Fitting an antibody to the strands of a DUF1934 protein

A surface that mixes charged and greasy side chains poses two problems at once. A binder gains by covering the nonpolar groups, but pays for every charge it pulls out of water without supplying a partner. The site here, on a DUF1934 domain-containing protein from an unclassified Bacillus, is such a surface: its strands carry lysine, arginine and glutamate among methionine and aromatic rings.

The target sequence is: MTMQNTDKQDVKVKLNTKISNGDETDTYEIVTSGTTFTKGNALYLQYTEEDDNGKTYTTLKFKEADALLMRSGVVKMRQVFSLSEVTNGHYESIYGTMATQTRTKLISHLWDEKKREGKFLFDYELFMQGNLLGQYEMVITYKEVT

The starting antibody Fv is: VH: QVQLQESGAELVRPGASVKLSCKASGYTFTDHDMNWVKQRPGQGLEWIGNIDPSNGKTNYNQKFKDKATLTVDKSSNTAYIQLSSPTSEDSAVYYCTRESHLFDYWGQGTTLTVSA VL: DIQLTQSPALMSASPGEKVTMTCSASSSGLYIYWYQQKPRSSPKPWIYLTEDLLSGVPARFSGSGSGTSYSLTISSMEAEDAATYYCQQIGYDPYTFGGGTKLELK

Predicted structure:
């Protein structure tokens, strides 16, 4: 019983990602349940993604204007968002492992106390194996449930 | 709350297949992958593999792919590991553990002894 | 496979001493998870994402590290801290653990 949930808050999570590559635009949306909590001046958002291949356990850590997106499960991934430098990461799936780089253009987090709702916005370029994969706009909204 | 109750200790002869169980309660069984971890006496922890209870799909550590078979029974919220052709190197404690961004809940462990 | 090498394998500390143990990774860019295990007990989650304590973990514990070098530190040893500590990574397939550091009360 070393884990206590007194600081954890259940939330409904909506993630929308817009991916632009030249004239092509793709969108991707997930609606799921998750939790938030604060620890050591960092805000955490945890949720599970599911697709035909299985479950991916996602943690978003936000501290001092930087962010970390970490995934485990059928997709294993580490992605750091920093306005000060291009960051290195990786993406590993059942189909293989790729080195990634992220050039972050915007990091934003807003909290609406009256609605009990938070919103993350990340604008970035993603490179895989040194090649630009696309321009990403990732919006994550989370709302406390009662 | 969340509990993982493993089956009791087993003593088997070399080569006699054995199946260990892990009964989950206190959460929705199909929402979390179940992992299995081996610990030999005086030695560290080894990840064997996991199973997604919602669809039965498995991912094995290559070291164990010819040794372990992971299954689930959704109607009883129970995960299983079957060990084929046991040898003395398979004598260990076997843990089931739930995945939720880390291994957050562990069973009490099942001791398997393979005796010549 | 990602190798996690913990050192020392065995160490002792008197009450009140500062304790530091390390976990070295064969690849950079990991976050490290720590588990505490006492005899005849299952492992307990202790530290996750390299530096963040699980609920109920005493504040005298801390985790740190980056690149290939990670550590668990106890600022002032207590008798109850005697245990074996394992580091883990779940960012690469297969999931791997370190070999453990056994911490004994001197």
């Amino acid at each position: 019983m070393t884990m206590q949930n007194t600081d954890k808050q259940d939330v409904k999570v909506k993630l929308n990602t817009k991916i632009s590559n030249g004239d092509e635009t793709d969108t991707y949306e997930i609606v799921t349940s998750g939790t938030t909590f604060t620890k050591g001046n960092a805000l955490y958002l945890q949720y599970t993604e599911e697709d035909d291949n299985g479950k991916t356990y996602t943690t978003l850590k936000f501290k001092e204007a930087d962010a970390l997106l970490m995934r485990s499960g059928v997709v294993k991934m580490r992605q750091v968002f920093s306005l000060s430098e291009v960051t290195n990461g990786h993406y590993e799936s059942i189909y293989g492992t790729m080195a990634t780089q992220t050039r972050t253009k915007l990091i934003s987090h807003l909290w609406d106390e009256k609605k009990r709702e938070g919103k993350f916005l990340f604008d970035y370029e993603l490179f895989m194996q040194g090649n630009l994969l696309g321009q990403y706009e990732m919006v994550i909204t989370y709302k406390e449930v009662t | 709350q969340v509990q993982l109750q493993e089956s009791g200790a087993e003593l088997v002869r070399p080569g006699a297949s054995v199946k260990l169980s892990c009964k989950a309660s206190g959460y929705t069984f199909t929402d979390h992958d179940m992992n299995w971890v081996k610990q030999r006496p005086g030695q560290g922890l080894e990840w064997i593999g996991n199973i997604d209870p919602s669809n039965g799909k498995t991912n094995y550590n290559q070291k164990f792919k010819d040794k372990a078979t992971l299954t689930v029974d959704k109607s009883s919220n129970t995960a299983y590991i079957q060990l084929s052709s046991p040898t003395s190197e398979d004598s260990a404690v076997y843990y089931c553990t739930r995945e939720s961004h880390l291994f957050d809940y562990w069973g009490q462990g099942t001791t398997l002894t393979v005796s010549a | 496979d990602i190798q996690l090498t913990q050192s020392p394998a065995l160490m002792s500390a008197s009450p009140g001493e500062k304790v530091t143990m390390t976990c070295s990774a064969s690849s950079s860019g990991l976050y490290i998870y720590w588990y505490q295990q006492k005899p005849r007990s299952s492992p307990k989650p202790w530290i996750y994402l390299t530096e963040d304590l699980l609920s109920g973990v005493p504040a005298r514990f801390s985790g740190s590290g980056s690149g290939t070098s990670y550590s668990l530190t106890i600022s002032s040893m207590e008798a109850e801290d005697a245990a074996t500590y394992y580091c883990q990574q779940i960012g690469y397939d297969p999931y791997t653990f370190g070999g453990g550091t056994k911490l004994e009360l001197k």

All structures here are computed, and each change in binding is a model's judgment of the variant's interface, not a measurement. Numbering runs sequentially along each chain and follows no antibody scheme. Antibody residues are marked VH or VL. Each step mutates the best design so far, called the template, and is compared with it.

Step 1, VL Y31->H + VL L49->Y, ranks far worse. In the template, VL Y31 lies against target L68 and R78, and VL L49 against target M70. The variant has no reliable pose, so its contacts cannot be read. Histidine offers less surface than tyrosine, and a rigid ring at VL 49 may crowd the methionine, but either mutation could be responsible. Neither is kept.

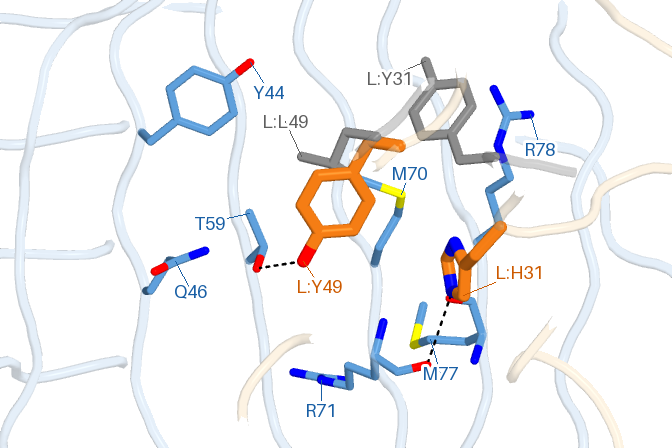
VL L49->Y + VL Y31->H near target T59, M70 and R78, with old side chains in gray, new ones in orange and target residues in blue. The close-ups each come from a single predicted structure, whose polar contacts are dashed; the discussion ignores those that don't recur across predictions.

Step 2 makes VL Y92->R + VL D93->I, which is predicted to be very harmful. VL Y92 rests on target H90 and hydrogen bonds to it. VL D93 forms a salt bridge with target K76 and a backbone hydrogen bond to target E92, despite sharing that glutamate's charge. The model cannot place the variant with confidence. Removing an acid and adding a base beside a lysine is a plausible cause, and the template stays.

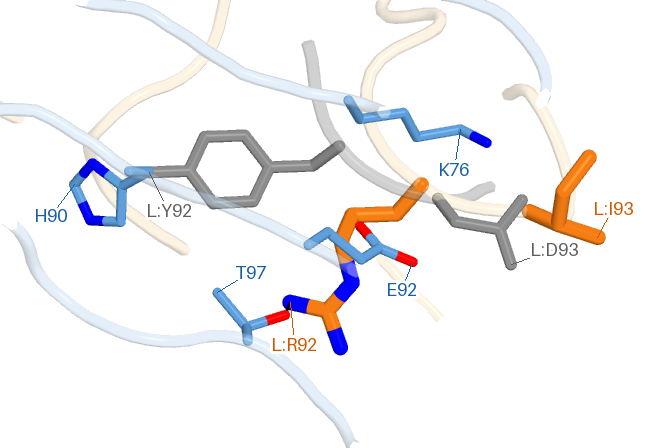
VL Y92->R + VL D93->I beside target K76, H90, E92 and T97.

In step 3, VL D52->L + VL L53->M ranks better. VL D52 contacts and hydrogen bonds to target Y44 and pairs with target K61. Leucine gives up those polar bonds and settles against target F37, K39 and Y44. Two rings and the hydrocarbon stem of a lysine make a suitable bed for it, which may outweigh the lost salt bridge. At VL 53, a backbone hydrogen bond to target K39 gives way to a glancing contact with target Q4. The leucine looks the likelier contributor, though it is not tested alone. Both mutations enter the template.

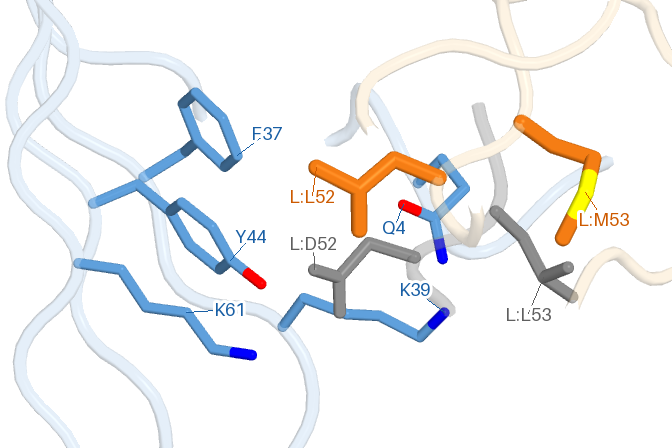
VL D52->L + VL L53->M with target Q4, F37, K39, Y44 and K61.

Step 4 combines VH E99->L + VL L52->Y and ranks much worse. The template has VH E99 against target Y57 and VL L52 on the patch around target F37, while the variant finds no dependable pose. Tyrosine may be too bulky for the leucine's place, or the glutamate may help shape the third VH loop. The pair is discarded.

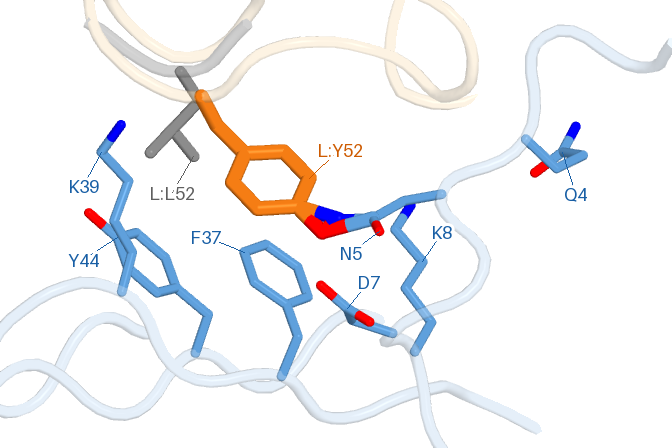
VL L52->Y near target Q4, F37, K39 and Y44.

For step 5, VL L52->D + VL Y92->L, the prediction is strongly harmful. The restored aspartate regains its hydrogen bond to target Y44 but not the salt bridge, and no longer covers target F37 and K39. VL 92 moves from target H90 and T97, its partners in this template, to target E92, and VL L49 loses target M70. Reduced nonpolar packing could explain the drop, but the two mutations are not separated. The template is unchanged.

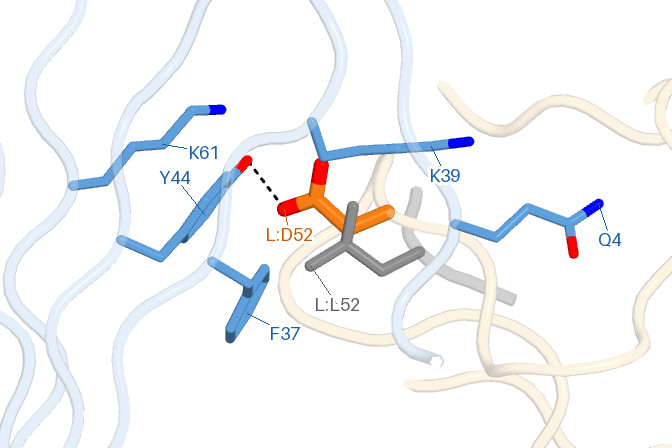
VL L52->D among target F37, K39, Y44 and K61.

Step 6, VH T30->R + VL Y31->R, ranks far worse. VH T30 bonds to target K55 through its backbone, and VL Y31 now lies on target M70. No trustworthy pose emerges for the variant. Each arginine would sit near a positive target residue, K55 or R78, so repulsion is a reasonable guess. Both are dropped.

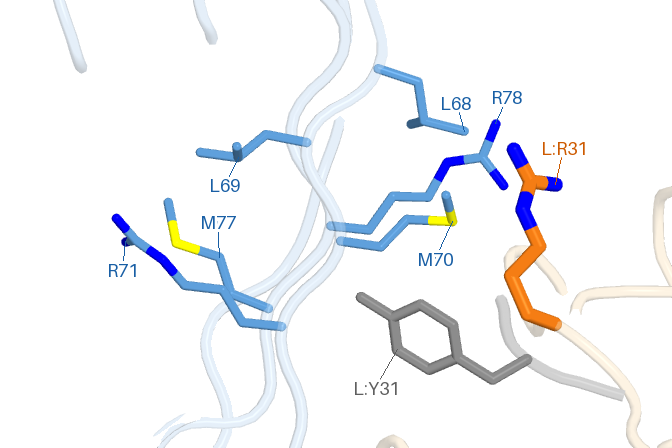
VL Y31->R, overlaid on the template's pose, near target L68, M70 and R78.

Step 7 introduces VL Y31->D + VL Y92->L and is predicted to be helpful. VL D31 keeps the contact with target M70 and adds packing and a salt bridge with target R78. Charge matching would fit all three replacements at this position, since the histidine and arginine variants both fare badly. VL L92 lies on target H90 and E92, where tyrosine had H90 and T97. The same leucine appears in step 5, which casts suspicion for that loss on VL L52->D. A mutation from a losing pair can deserve another try, and both of these are carried forward.

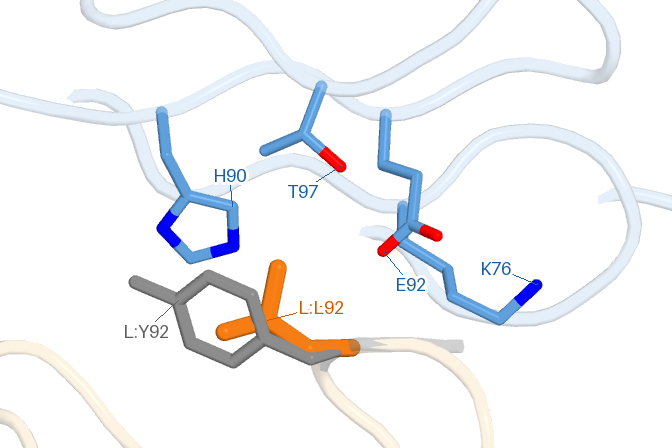
VL Y92->L beside target K76, H90, E92 and T97.

With VL L92->V + VL D93->T, step 8 ranks much worse. In the template these positions cover target H90 and E92 and supply the salt bridge to target K76. The variant's placement is too uncertain to give contacts. Threonine is polar but neutral, so the result suggests that polarity cannot substitute for charge at VL 93, although the valine may share the blame. The template stands.

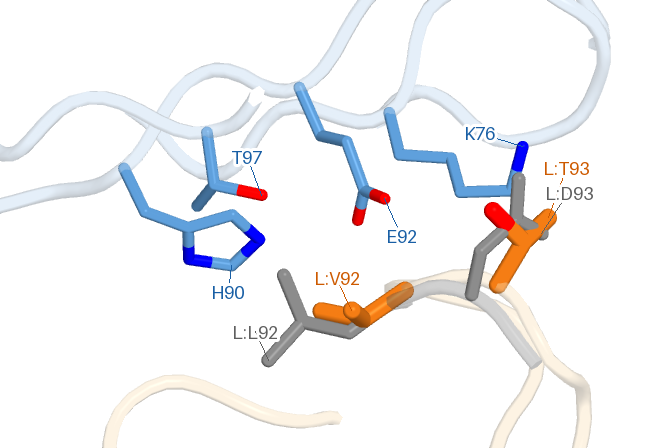
VL L92->V + VL D93->T, overlaid on the template's pose, with target K76, H90 and E92.

Step 9, VH D31->G + VH S100->N, is predicted to be harmless, ranking about level with the template. Before and after, VH 31 only grazes target K55 and VH 100 only grazes target Y57. Side chains so lightly engaged probably have little to lose. With no gain, the mutations are not adopted.

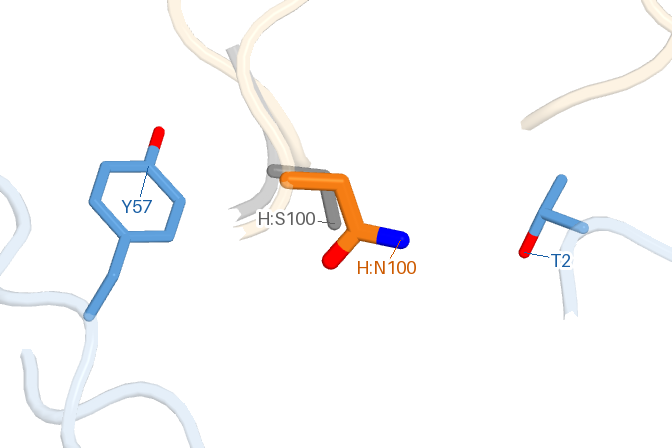
VH S100->N near target T2 and Y57.

Step 10 tries VL L49->N + VL I90->T, and the variant ranks far worse. VL L49 sits against target T59 and M70, and VL I90 against target S72. Their polar replacements make only faint contact with these residues. Hydrogen bonds to the target backbone appear at VH H101 and VL Y95, yet do not rescue the design. Close nonpolar packing seems to count for more here, and the template keeps both aliphatic residues.

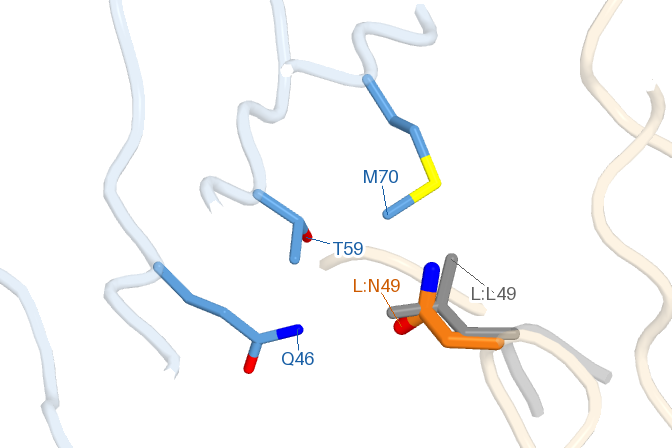
VL L49->N with target Q46, T59 and M70.

In step 11, VH E99->L + VH D104->W is predicted to be very harmful. VH E99 leans on target Y57, VH D104 has no consistent target contact, and the variant lacks a credible pose. Contacts explain little, but both mutations replace acids at the base of the third VH loop and might distort it. VH E99->L also features in step 4, making it suspect without isolating it. Neither mutation is retained.

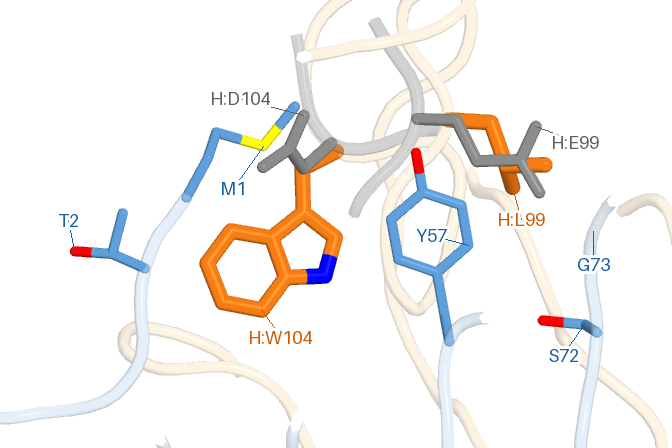
VH E99->L + VH D104->W near target M1, Y57, S72 and G73.

Step 12, VH H32->Y + VL D93->L, ranks much worse. The antibody shifts on the target. VL 93 loses target K76 and E92 and lands on target T97, while VH 32 trades faint contacts with target K55 and Y57 for one with target G73. VH T30 and VH D33 lose their hydrogen bonds to target K55 and Y57, and VH D33 pairs with target K76 instead. That rearrangement suggests the lysine favors an acidic partner. The template remains as it is.

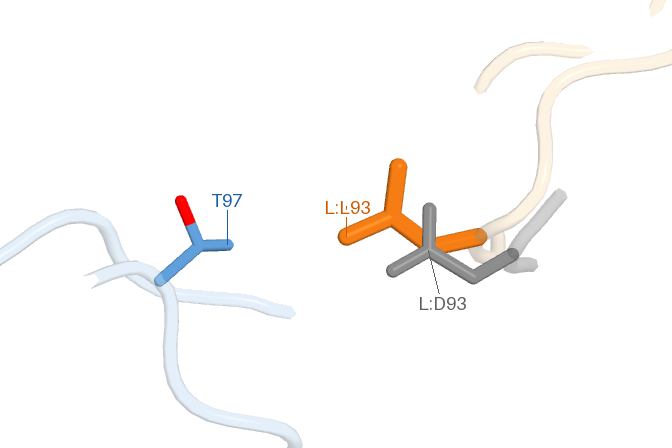
VL D93->L near target T97, with the template overlaid on the variant's pose.

Step 13 makes VL Y48->F + VL L92->V, which ranks better. VL Y48, a framework residue, only skims target F37 and Q46. Without its hydroxyl, the ring nestles against target M1 and M3, whose flexible, greasy side chains suit phenylalanine. VH H101 and VH L102 also reach target M1, and VL M53 forms a backbone-to-backbone hydrogen bond with target Q4. Valine at VL 92 loosens the contacts with target H90 and E92, so the gain more probably comes from the target's N-terminus. Its acceptance here also points to VL D93->T as the trouble in step 8. Both mutations join the template.

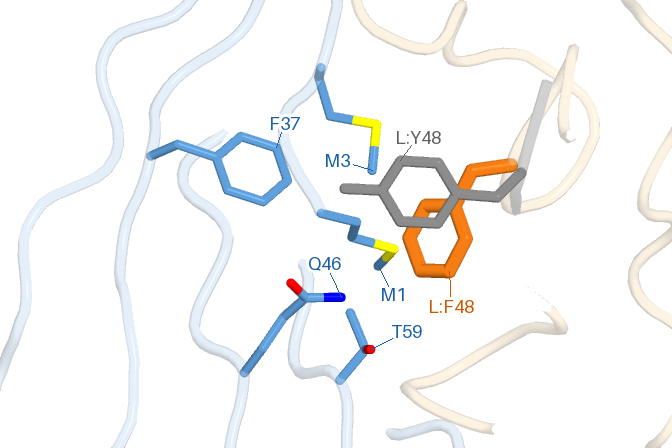
VL Y48->F with target M1, M3, F37 and Q46.

Step 14, VH H32->W + VL L54->Q, is predicted to be strongly harmful. Tryptophan presses on target Y57, which histidine only brushes, but VH D33 loses its packing there. VL L54 covers target M1 and M3, whereas glutamine merely approaches target Q4, and VH H101 and VH L102 also let go of target M1. The polar side chain probably breaks up the cluster around the methionines, though the tryptophan may contribute. The pair is left out.

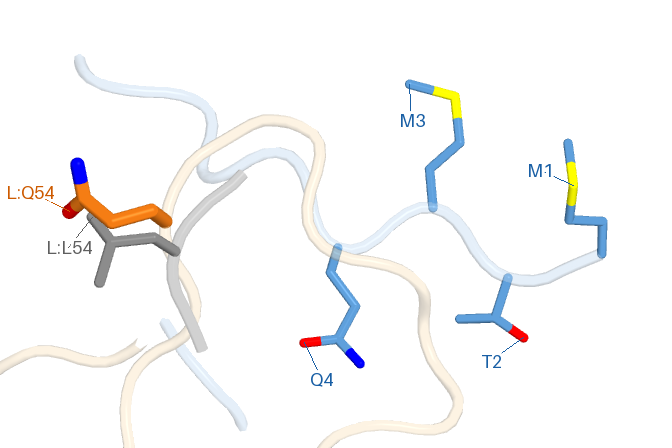
VL L54->Q beside target M1, T2, M3 and Q4.

The best design is the template from step 13, which ranks far better than the start. It carries VL Y31->D + VL Y48->F + VL D52->L + VL L53->M + VL Y92->V, with VH unchanged.

Its sequence is: VH: QVQLQESGAELVRPGASVKLSCKASGYTFTDHDMNWVKQRPGQGLEWIGNIDPSNGKTNYNQKFKDKATLTVDKSSNTAYIQLSSPTSEDSAVYYCTRESHLFDYWGQGTTLTVSA VL: DIQLTQSPALMSASPGEKVTMTCSASSSGLDIYWYQQKPRSSPKPWIFLTELMLSGVPARFSGSGSGTSYSLTISSMEAEDAATYYCQQIGVDPYTFGGGTKLELK

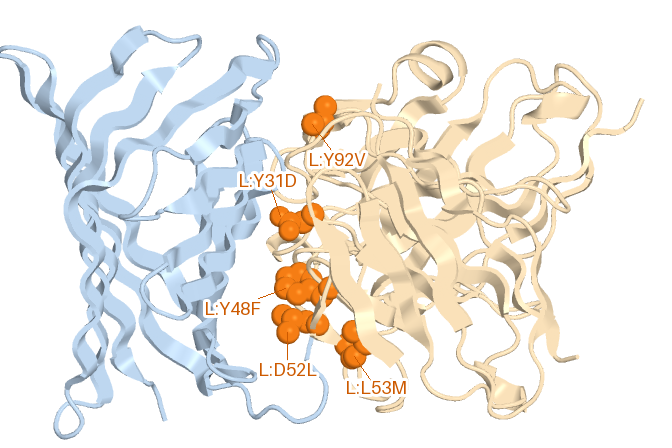
The whole final complex, with the target in pale blue, the antibody in pale orange and side chains that differ from the start as orange spheres.

The predictions favor a binder that meets this target's positive charges with acids: VL D31 for target R78, VL D93 for target K76, VL E51 for target K61 and VH D52 for target K55. The last two are supported only by modelled contacts, as are VH D33 and VH H101 on target Y57. Between the charges, the predictions favor nonpolar side chains: leucine at VL 52 on target F37 and Y44, leucine at VL 49 on target M70, isoleucine at VL 90 on target S72, and VL F48 and VL L54 around the target's N-terminal methionines. VL 92 accepts tyrosine, leucine or valine, and VH 31 and VH 100 appear tolerant.

Because the mutations come in pairs, the cautions are inferences. The predictions argue against neutralizing VL 93, placing histidine or arginine at VL 31, making the nonpolar positions polar, enlarging VL 49 or VL 52 to tyrosine, and replacing VH E99 with leucine.